# Fitting a nanobody to the loops and helix of a PemK/MazF toxin

How do you grip a surface that mixes oily side chains, opposite charges and exposed backbone? That is the problem posed by this site on a bacterial type II toxin-antitoxin system toxin of the PemK/MazF family, where a helix lies beside short strands and loops. A binder has to cover the greasy parts while leaving polar groups with partners.

The target sequence is: MNRGDIVLMTFPFSDLSTTKVRPALVLSSFNSNEQDMIVALISSNTRRELLSSDFLLNQTHIDFSKTGLKSESVFRMSKLHNLNKSLAKRRIGKVSDLFMNELEMKLRIALGVK

The starting binder, a nanobody, is: QVKLEESGGGLVQAGRSLRLSCAASEHFNINYELGWFRQAPGKERESVAVISGIGGLTSYADSVKGRFTISRDNAKKTLYLQMNSLKPEDTAVYYCAAYSNSRPGSESWGQGTQVTVSS

Predicted structure:
Amino acid sequence: MNRGDIVLMTFPFSDLSTTKVRPALVLSSFNSNEQDMIVALISSNTRRELLSSDFLLNQTHIDFSKTGLKSESVFRMSKLHNLNKSLAKRRIGKVSDLFMNELEMKLRIALGVK
Amino acid sequence: QVKLEESGGGLVQAGRSLRLSCAASEHFNINYELGWFRQAPGKERESVAVISGIGGLTSYADSVKGRFTISRDNAKKTLYLQMNSLKPEDTAVYYCAAYSNSRPGSESWGQGTQVTVSS
């Protein structure tokens, strides 16, 4: 699991017995000994209010097909999680370096950094 | 809703150049993703080049890398496609498109401009 990978994650909600999984973007580039990774939530619900730090990925984006996402999706750069790598079921795709630069600009907005 | 209008198409000999323009009805803010697409007869529309609203980051289809250059002039509300070393297989209707990465349903397309490359 490397920075820029899109992975299906099992999110640990205390009261859920479901096996439902959500896509997430791997942001961390820790060394191979680290068991945790930092991810940003990806949501298929595009009708929700978008934050200034959200990125809407439309099917017309040249990198859409590389992501493995099935439909128009929102990268929620303010929804960060530090999760164990074992919660990742599989990699479904990746973002290009150019697309990662776009997402990093949104991340800076989310974190309040220049 | 931004309105887009392409111009600069025409008939051109292989090996020559054309520059397409796409005029917008309003300024593009930092969140707009802009692109050129093309559709040849009997084929599906394909992405040619995109440029981000942030910093001018670009990406190209493999078939046009090194020959085509996308650019934008925000003051003039215009998107450009410089097409060099044109080939007959570049013959298509060229469309500009825009959407906001912060607003669902913002996608807008021009009506297209014909580019025909003769051998």
């Amino acid at each position: 699991m490397n920075r820029g990978d899109i992975v299906l994650m099992t999110f640990p909600f205390s009261d859920l017995s479901t096996t439902k999984v959500r896509p997430a973007l791997v942001l961390s580039s820790f060394n191979s000994n680290e068991q945790d990774m930092i991810v940003a939530l990806i949501s298929s619900n595009t009708r929700r209010e978008l934050l200034s730090s959200d990125f809407l990925l439309n099917q017309t984006h040249i990198d859409f097909s590389k992501t493995g996402l099935k439909s128009e999706s929102v990268f929620r750069m303010s929804k960060l999680h530090n999760l164990n790598k074992s919660l990742a079921k599989r990699r479904i795709g990746k973002v290009s370096d150019l697309f990662m630069n776009e997402l990093e600009m949104k991340l800076r907005i989310a974190l309040g950094v220049k | 809703q931004v309105k887009l209008e392409e111009s600069g198409g025409g008939l051109v000999q292989a090996g020559r150049s054309l520059r397409l323009s796409c005029a917008a009805s309003e300024h593009f803010n930092i969140n707009y993703e802009l692109g050129w697409f093309r559709q040849a007869p009997g084929k599906e529309r394909e992405s040619v080049a995109v440029i981000s609203g942030i910093g001018g980051l670009t990406s190209y289809a493999d078939s046009v890398k090194g020959r085509f250059t996308i650019s934008r002039d925000n003051a003039k509300k215009t998107l450009y496609l410089q097409m060099n070393s044109l080939k007959p297989e570049d013959t298509a209707v060229y469309y500009c498109a825009a959407y906001s990465n912060s607003r669902p349903g913002s996608e807008s397309w021009g009506q297209g401009t014909q580019v025909t490359v003769s051998s």

All structures and binding effects here are computed predictions, and none has been measured. Residues are numbered sequentially along each chain, without an antibody numbering scheme, and the nanobody's three binding loops are CDR1, CDR2 and CDR3. Each step edits the best design so far and is compared with it.

## The target's strand, loop and neighbouring helix

What does changing tyrosine 99 to serine in CDR3 do? The edit is predicted to diminish binding. Tyr99 hydrogen-bonds to the backbone of the target's Leu56 and Asn58 and rests against Asn58. The serine variant has no reliable pose, plausibly because so short a side chain cannot reach that backbone.

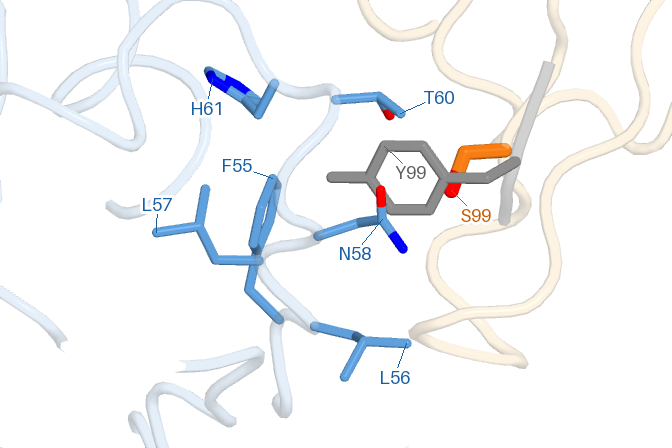
Tyrosine 99 to serine, overlaid on the earlier pose near target Leu56 and Asn58, with the old side chain gray, the new one orange and target residues blue. The close-ups each come from a single predicted structure, whose polar contacts are dashed; the text follows the consensus of the predictions, so the two can differ.

How does serine 52 to glycine in CDR2 fare? This is a poorer predicted binder. The nanobody's Ser52 sits against Glu102 on the target's helix, and with glycine the complex cannot be placed with confidence. Removing the side chain may both leave a gap and loosen the loop.

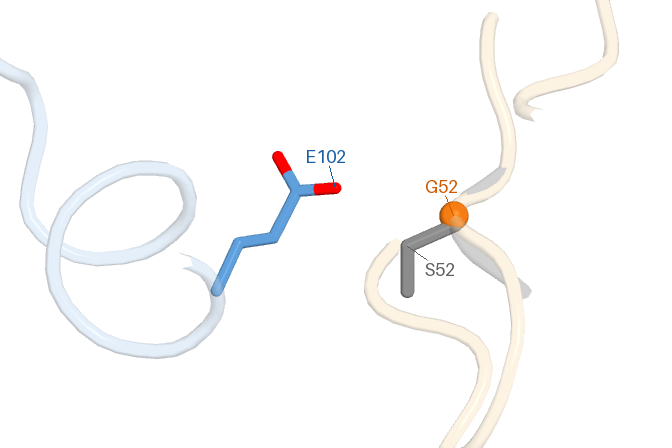
Serine 52 to glycine, overlaid on the earlier pose beside target Glu102.

What about glutamate 33 to aspartate in CDR1? The variant is expected to be a weaker binder. Glu33 lies against the target's Phe55 and His61, despite the like charge of target Glu102 nearby. Aspartate, which yields no dependable pose, keeps that charge but may be too short for the packing.

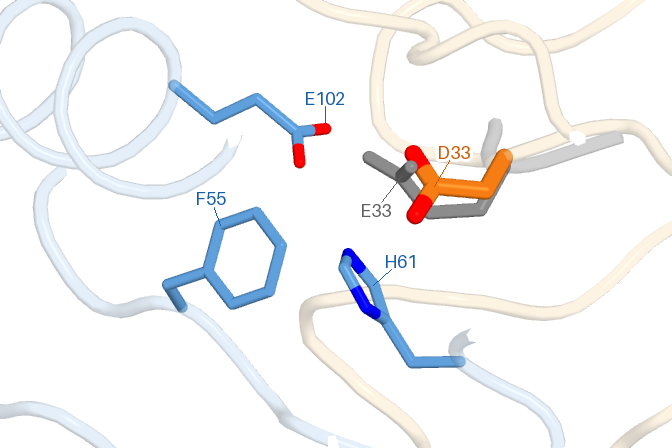
Glutamate 33 to aspartate, overlaid on the earlier pose near target Phe55, His61 and Glu102.

What happens with glutamate 33 to isoleucine, isoleucine 54 to tyrosine and leucine 57 to arginine together? The set is predicted to diminish binding. Besides Glu33, it replaces two CDR2 residues facing the helix: Ile54 on the target's Met105, and Leu57 on its Leu98 and Asn101. No convincing pose emerges, and no single edit can be blamed.

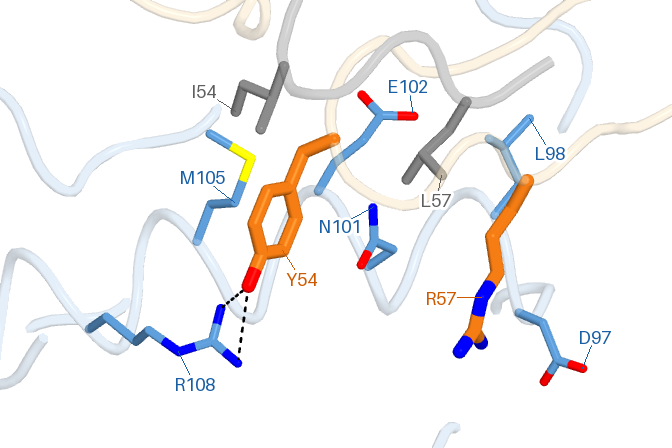
Isoleucine 54 to tyrosine and leucine 57 to arginine near target Leu98, Asn101 and Met105.

## Around target Ile62 and the flanking loops

How does valine 50 to methionine in CDR2 turn out? It is predicted to boost binding greatly. Valine touches the target's Ile62, while methionine reaches His61 as well, and the nanobody's Pro104 gains a contact with target Thr46. The longer, flexible side chain probably fills space that valine leaves open. Met50 is carried forward.

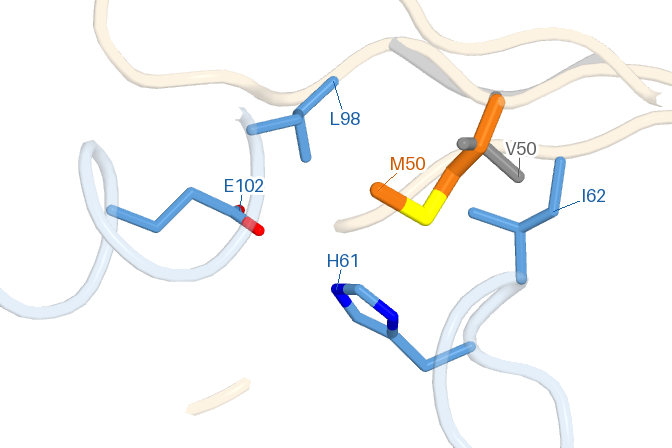
Valine 50 to methionine beside target His61 and Ile62.

What comes of combining isoleucine 54 to tyrosine, serine 102 to leucine and glutamate 107 to leucine? The result is a better predicted binder, and all three edits are kept. Tyr54 stays on the target's Met105. In CDR3, Ser102 only grazes target Leu50, whereas Leu102 settles against target Ser52 and Asp54. Leu107 gives up glutamate's hydrogen bond to target Asn58 but still touches Thr60. Broader packing may outweigh the lost bond, though the edits' separate shares are unknown.

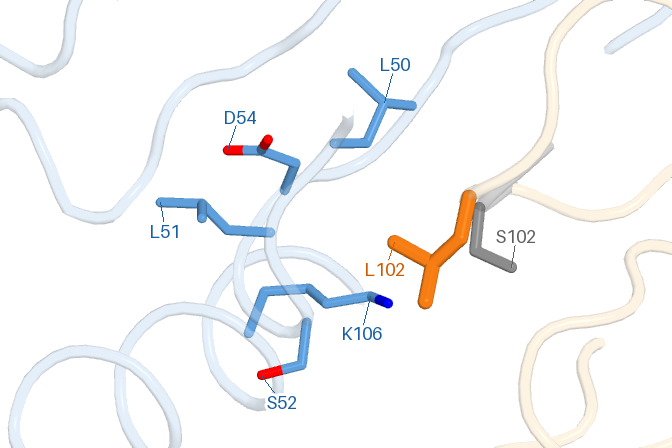
Serine 102 to leucine near target Leu50, Ser52 and Asp54.

What does serine 59 to isoleucine do in CDR2? We should expect a weaker binder. Serine touches the target's Ile62, and isoleucine keeps that contact while adding Leu98. That looks like a good hydrophobic match, so the contacts do not explain the loss.

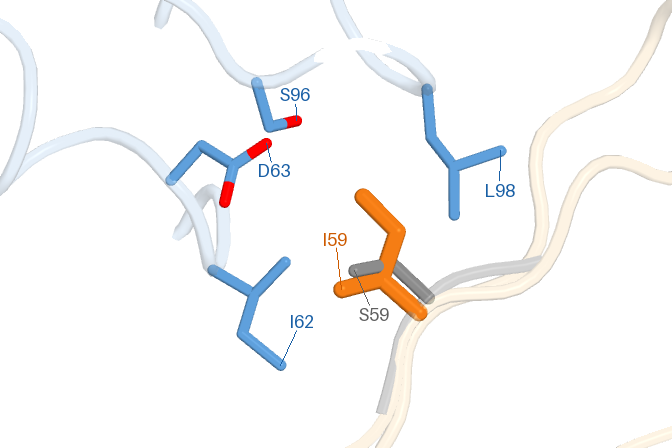
Serine 59 to isoleucine near target Ile62 and Leu98.

## Along the helix and the edges of the site

How about asparagine 31 to phenylalanine in CDR1? This is a much poorer predicted binder. Asn31 hydrogen-bonds to the target's Lys106, while phenylalanine merely brushes that lysine and target Ser52. The ring seems to sacrifice a polar partnership without finding a surface to lie on.

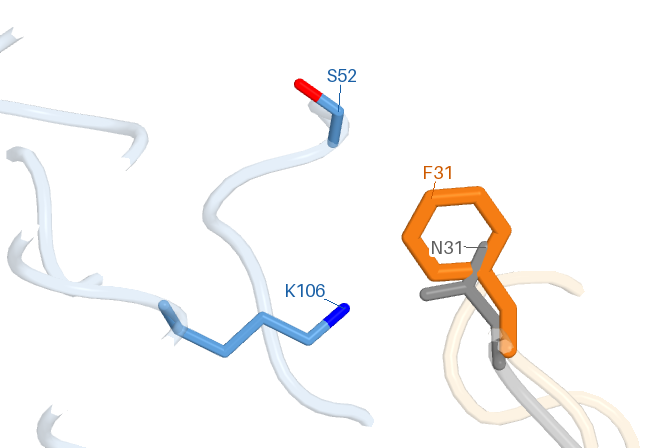
Asparagine 31 to phenylalanine near target Ser52 and Lys106.

What follows from serine 52 to asparagine, serine 59 to valine and tyrosine 99 to serine together? They are predicted to diminish binding sharply. The original residues meet the target's Glu102, Ile62 and Leu56/Asn58 backbone respectively, and the variant has no trustworthy pose. Ser99 was unfavourable alone on the starting design, but the other edits may also contribute.

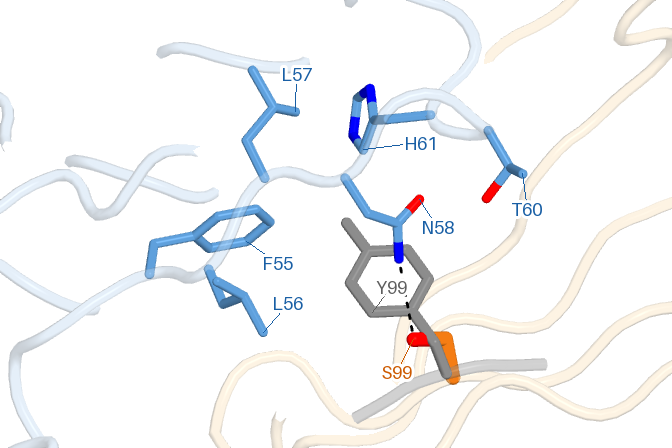
Tyrosine 99 to serine near target Leu56, Leu57 and Asn58.

What is the effect of tyrosine 54 to arginine in CDR2? The design is expected to be a weaker binder. Both side chains lie on the target's Met105, but arginine also brings a positive charge close to target Lys106. Repulsion is the likely cost.

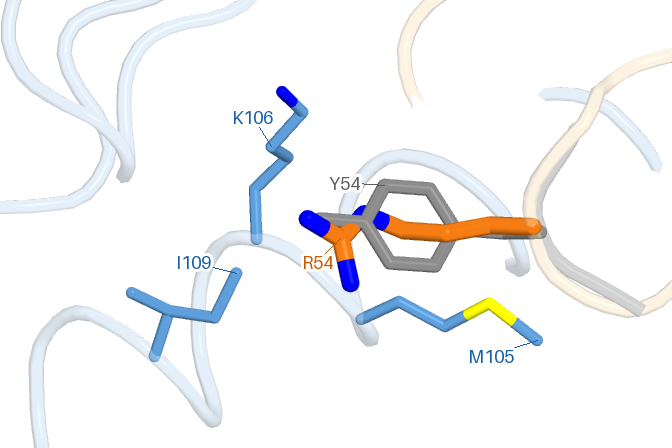
Tyrosine 54 to arginine beside target Met105 and Lys106.

Does threonine 58 to serine in CDR2 matter? Predicted binding is about the same, and the best design so far keeps threonine. Either residue only skims the target's Leu98, so the methyl group appears to contribute little.

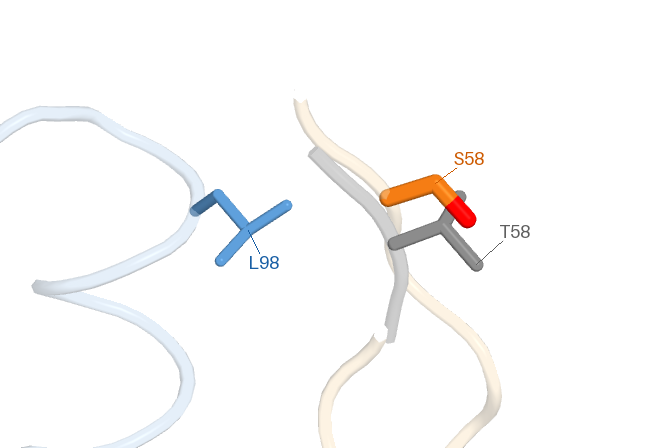
Threonine 58 to serine near target Leu98.

And serine 100 to asparagine in CDR3? This leaves predicted binding essentially unchanged, so serine stays. Both side chains make only glancing contact with the target's Leu56, and the amide finds no new partner.

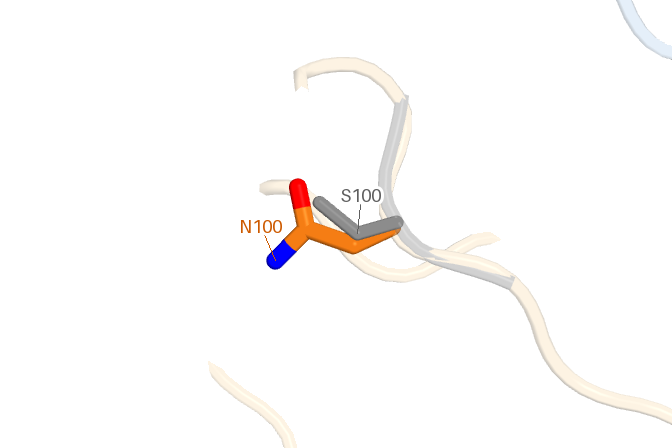
Serine 100 to asparagine, with no target residue near enough to be drawn.

What does glycine 55 to arginine do in CDR2? The edit is predicted to boost binding, and it joins the best design so far. Glycine has no lasting contact with the target, whereas arginine hydrogen-bonds to Asn101 on the helix. The nanobody's Ile30 also comes to rest on target Met105. Arginine's effect seems to depend on its neighbours: at 54 it meets a like charge, and at 55 a neutral amide it can bond to.

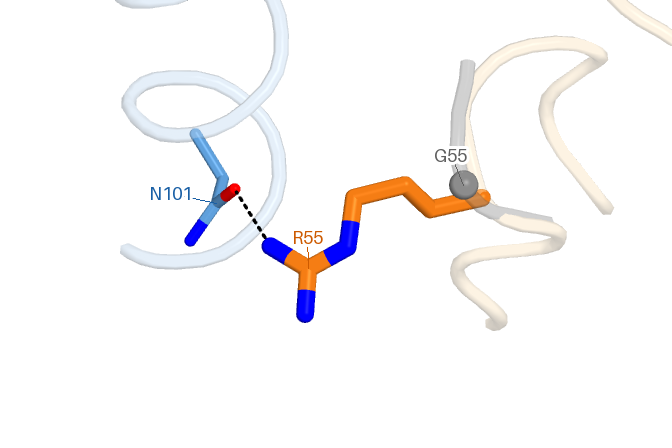
Glycine 55 to arginine beside target Asn101.

## CDR1 and CDR3 across the site

What happens on changing glutamate 33 to glutamine? The variant is a poorer predicted binder. Glutamine removes the like-charge pairing with the target's Glu102, hydrogen-bonds to it instead, and still touches Phe55. But the His61 contact disappears, as does the bond from the nanobody's Arg55 to target Asn101. Relieving a local repulsion apparently does not pay for these losses.

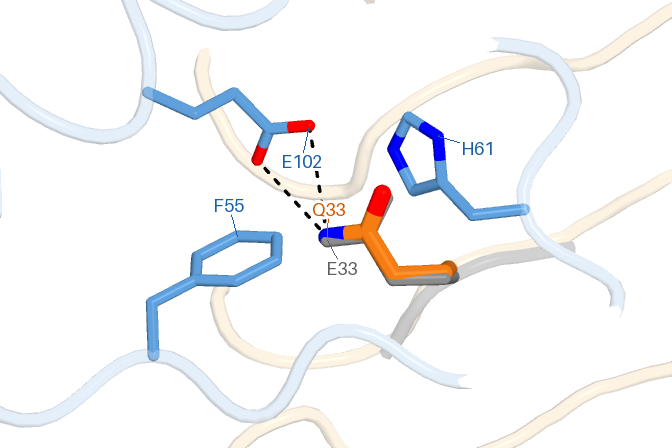
Glutamate 33 to glutamine near target Phe55, His61 and Glu102.

How does tyrosine 99 to lysine compare? It is expected to be a far weaker binder. Lysine still lies against the target's Asn58 but lacks tyrosine's hydrogen bonds to the backbone. Elsewhere, the nanobody's Glu33 loses target His61, Arg55 loses Asn101, and Pro104 loses Thr46. With the serine result, this suggests that length is not enough, and that the rigid ring and its hydroxyl help seat the whole nanobody.

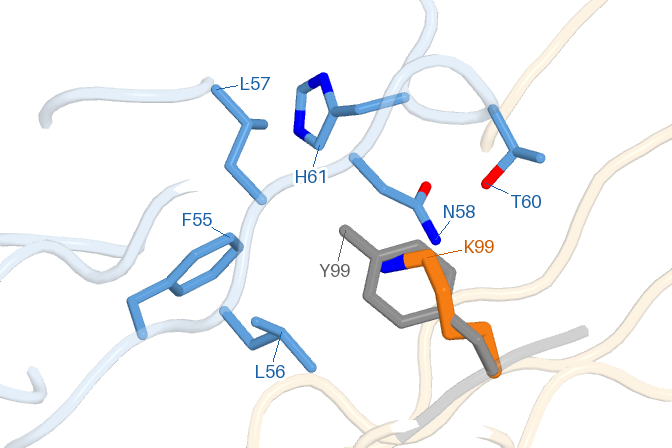
Tyrosine 99 to lysine near target Leu56, Asn58 and His61.

What of asparagine 31 to leucine, tyrosine 54 to threonine and tyrosine 99 to serine together? They give a much poorer predicted binder. In the best design so far, Tyr54 now spreads over the target's Asn101, Glu102 and Met105 and hydrogen-bonds to Arg108. The step removes that ring along with the Asn31 amide and Tyr99 hydroxyl, and no reliable pose is found. Each loss could matter, but they cannot be separated here.

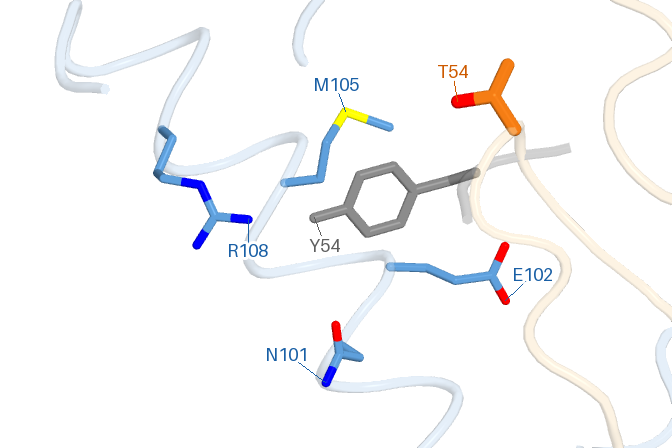
Tyrosine 54 to threonine, overlaid on the earlier pose near target Asn101, Glu102, Met105 and Arg108.

What does proline 104 to glycine do in CDR3? It is predicted to diminish binding severely. Pro104 nestles against the target's Thr46, Leu50 and Leu56, while the glycine variant's placement is uncertain. Proline probably supplies both a nonpolar surface and loop stiffness, and glycine offers neither.

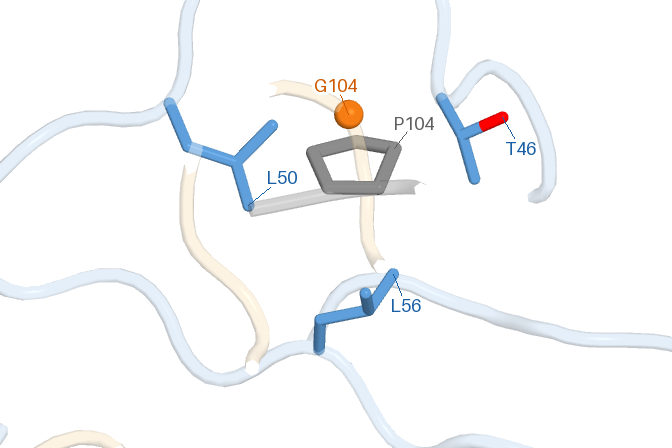
Proline 104 to glycine, overlaid on the earlier pose near target Thr46, Leu50 and Leu56.

## The whole interface

The best design overall carries valine 50 to methionine, isoleucine 54 to tyrosine, glycine 55 to arginine, serine 102 to leucine and glutamate 107 to leucine. It is a far better predicted binder than the start, and its interface is modelled with confidence.

Its sequence is: QVKLEESGGGLVQAGRSLRLSCAASEHFNINYELGWFRQAPGKERESVAMISGYRGLTSYADSVKGRFTISRDNAKKTLYLQMNSLKPEDTAVYYCAAYSNLRPGSLSWGQGTQVTVSS

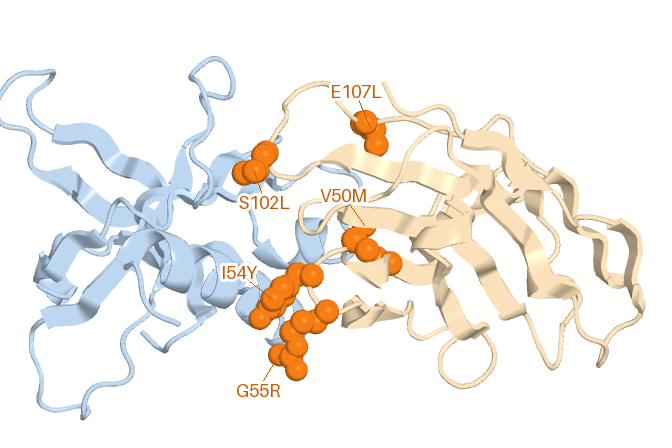
The final complex, with the target pale blue, the nanobody pale orange and side chains that differ from the start as orange spheres.

Along the target's strand and loops, the predictions favor Tyr99 bonding to the Leu56 and Asn58 backbone, Pro104 against Thr46, Leu50 and Leu56, and a long, flexible Met50 over His61 and Ile62. Glu33 suits Phe55 and His61 despite the nearby negative charge. The nanobody's Asn101, never edited, bonds to the target's Leu56 backbone and Lys106.

Along the helix, they favor a polar Asn31 for target Lys106, a small Ser52 against Glu102, and Arg55 reaching the target's Asn101. Tyr54 over Met105 is favored as part of a set with Leu102 and Leu107, while binder positions 58 and 100 tolerate the conservative edits tried.

The predictions argue against glycine at binder positions 52 and 104, shortening or neutralizing Glu33, and replacing Tyr99. They also disfavor positive charge at 54, and bulky nonpolar side chains at 31 and 59.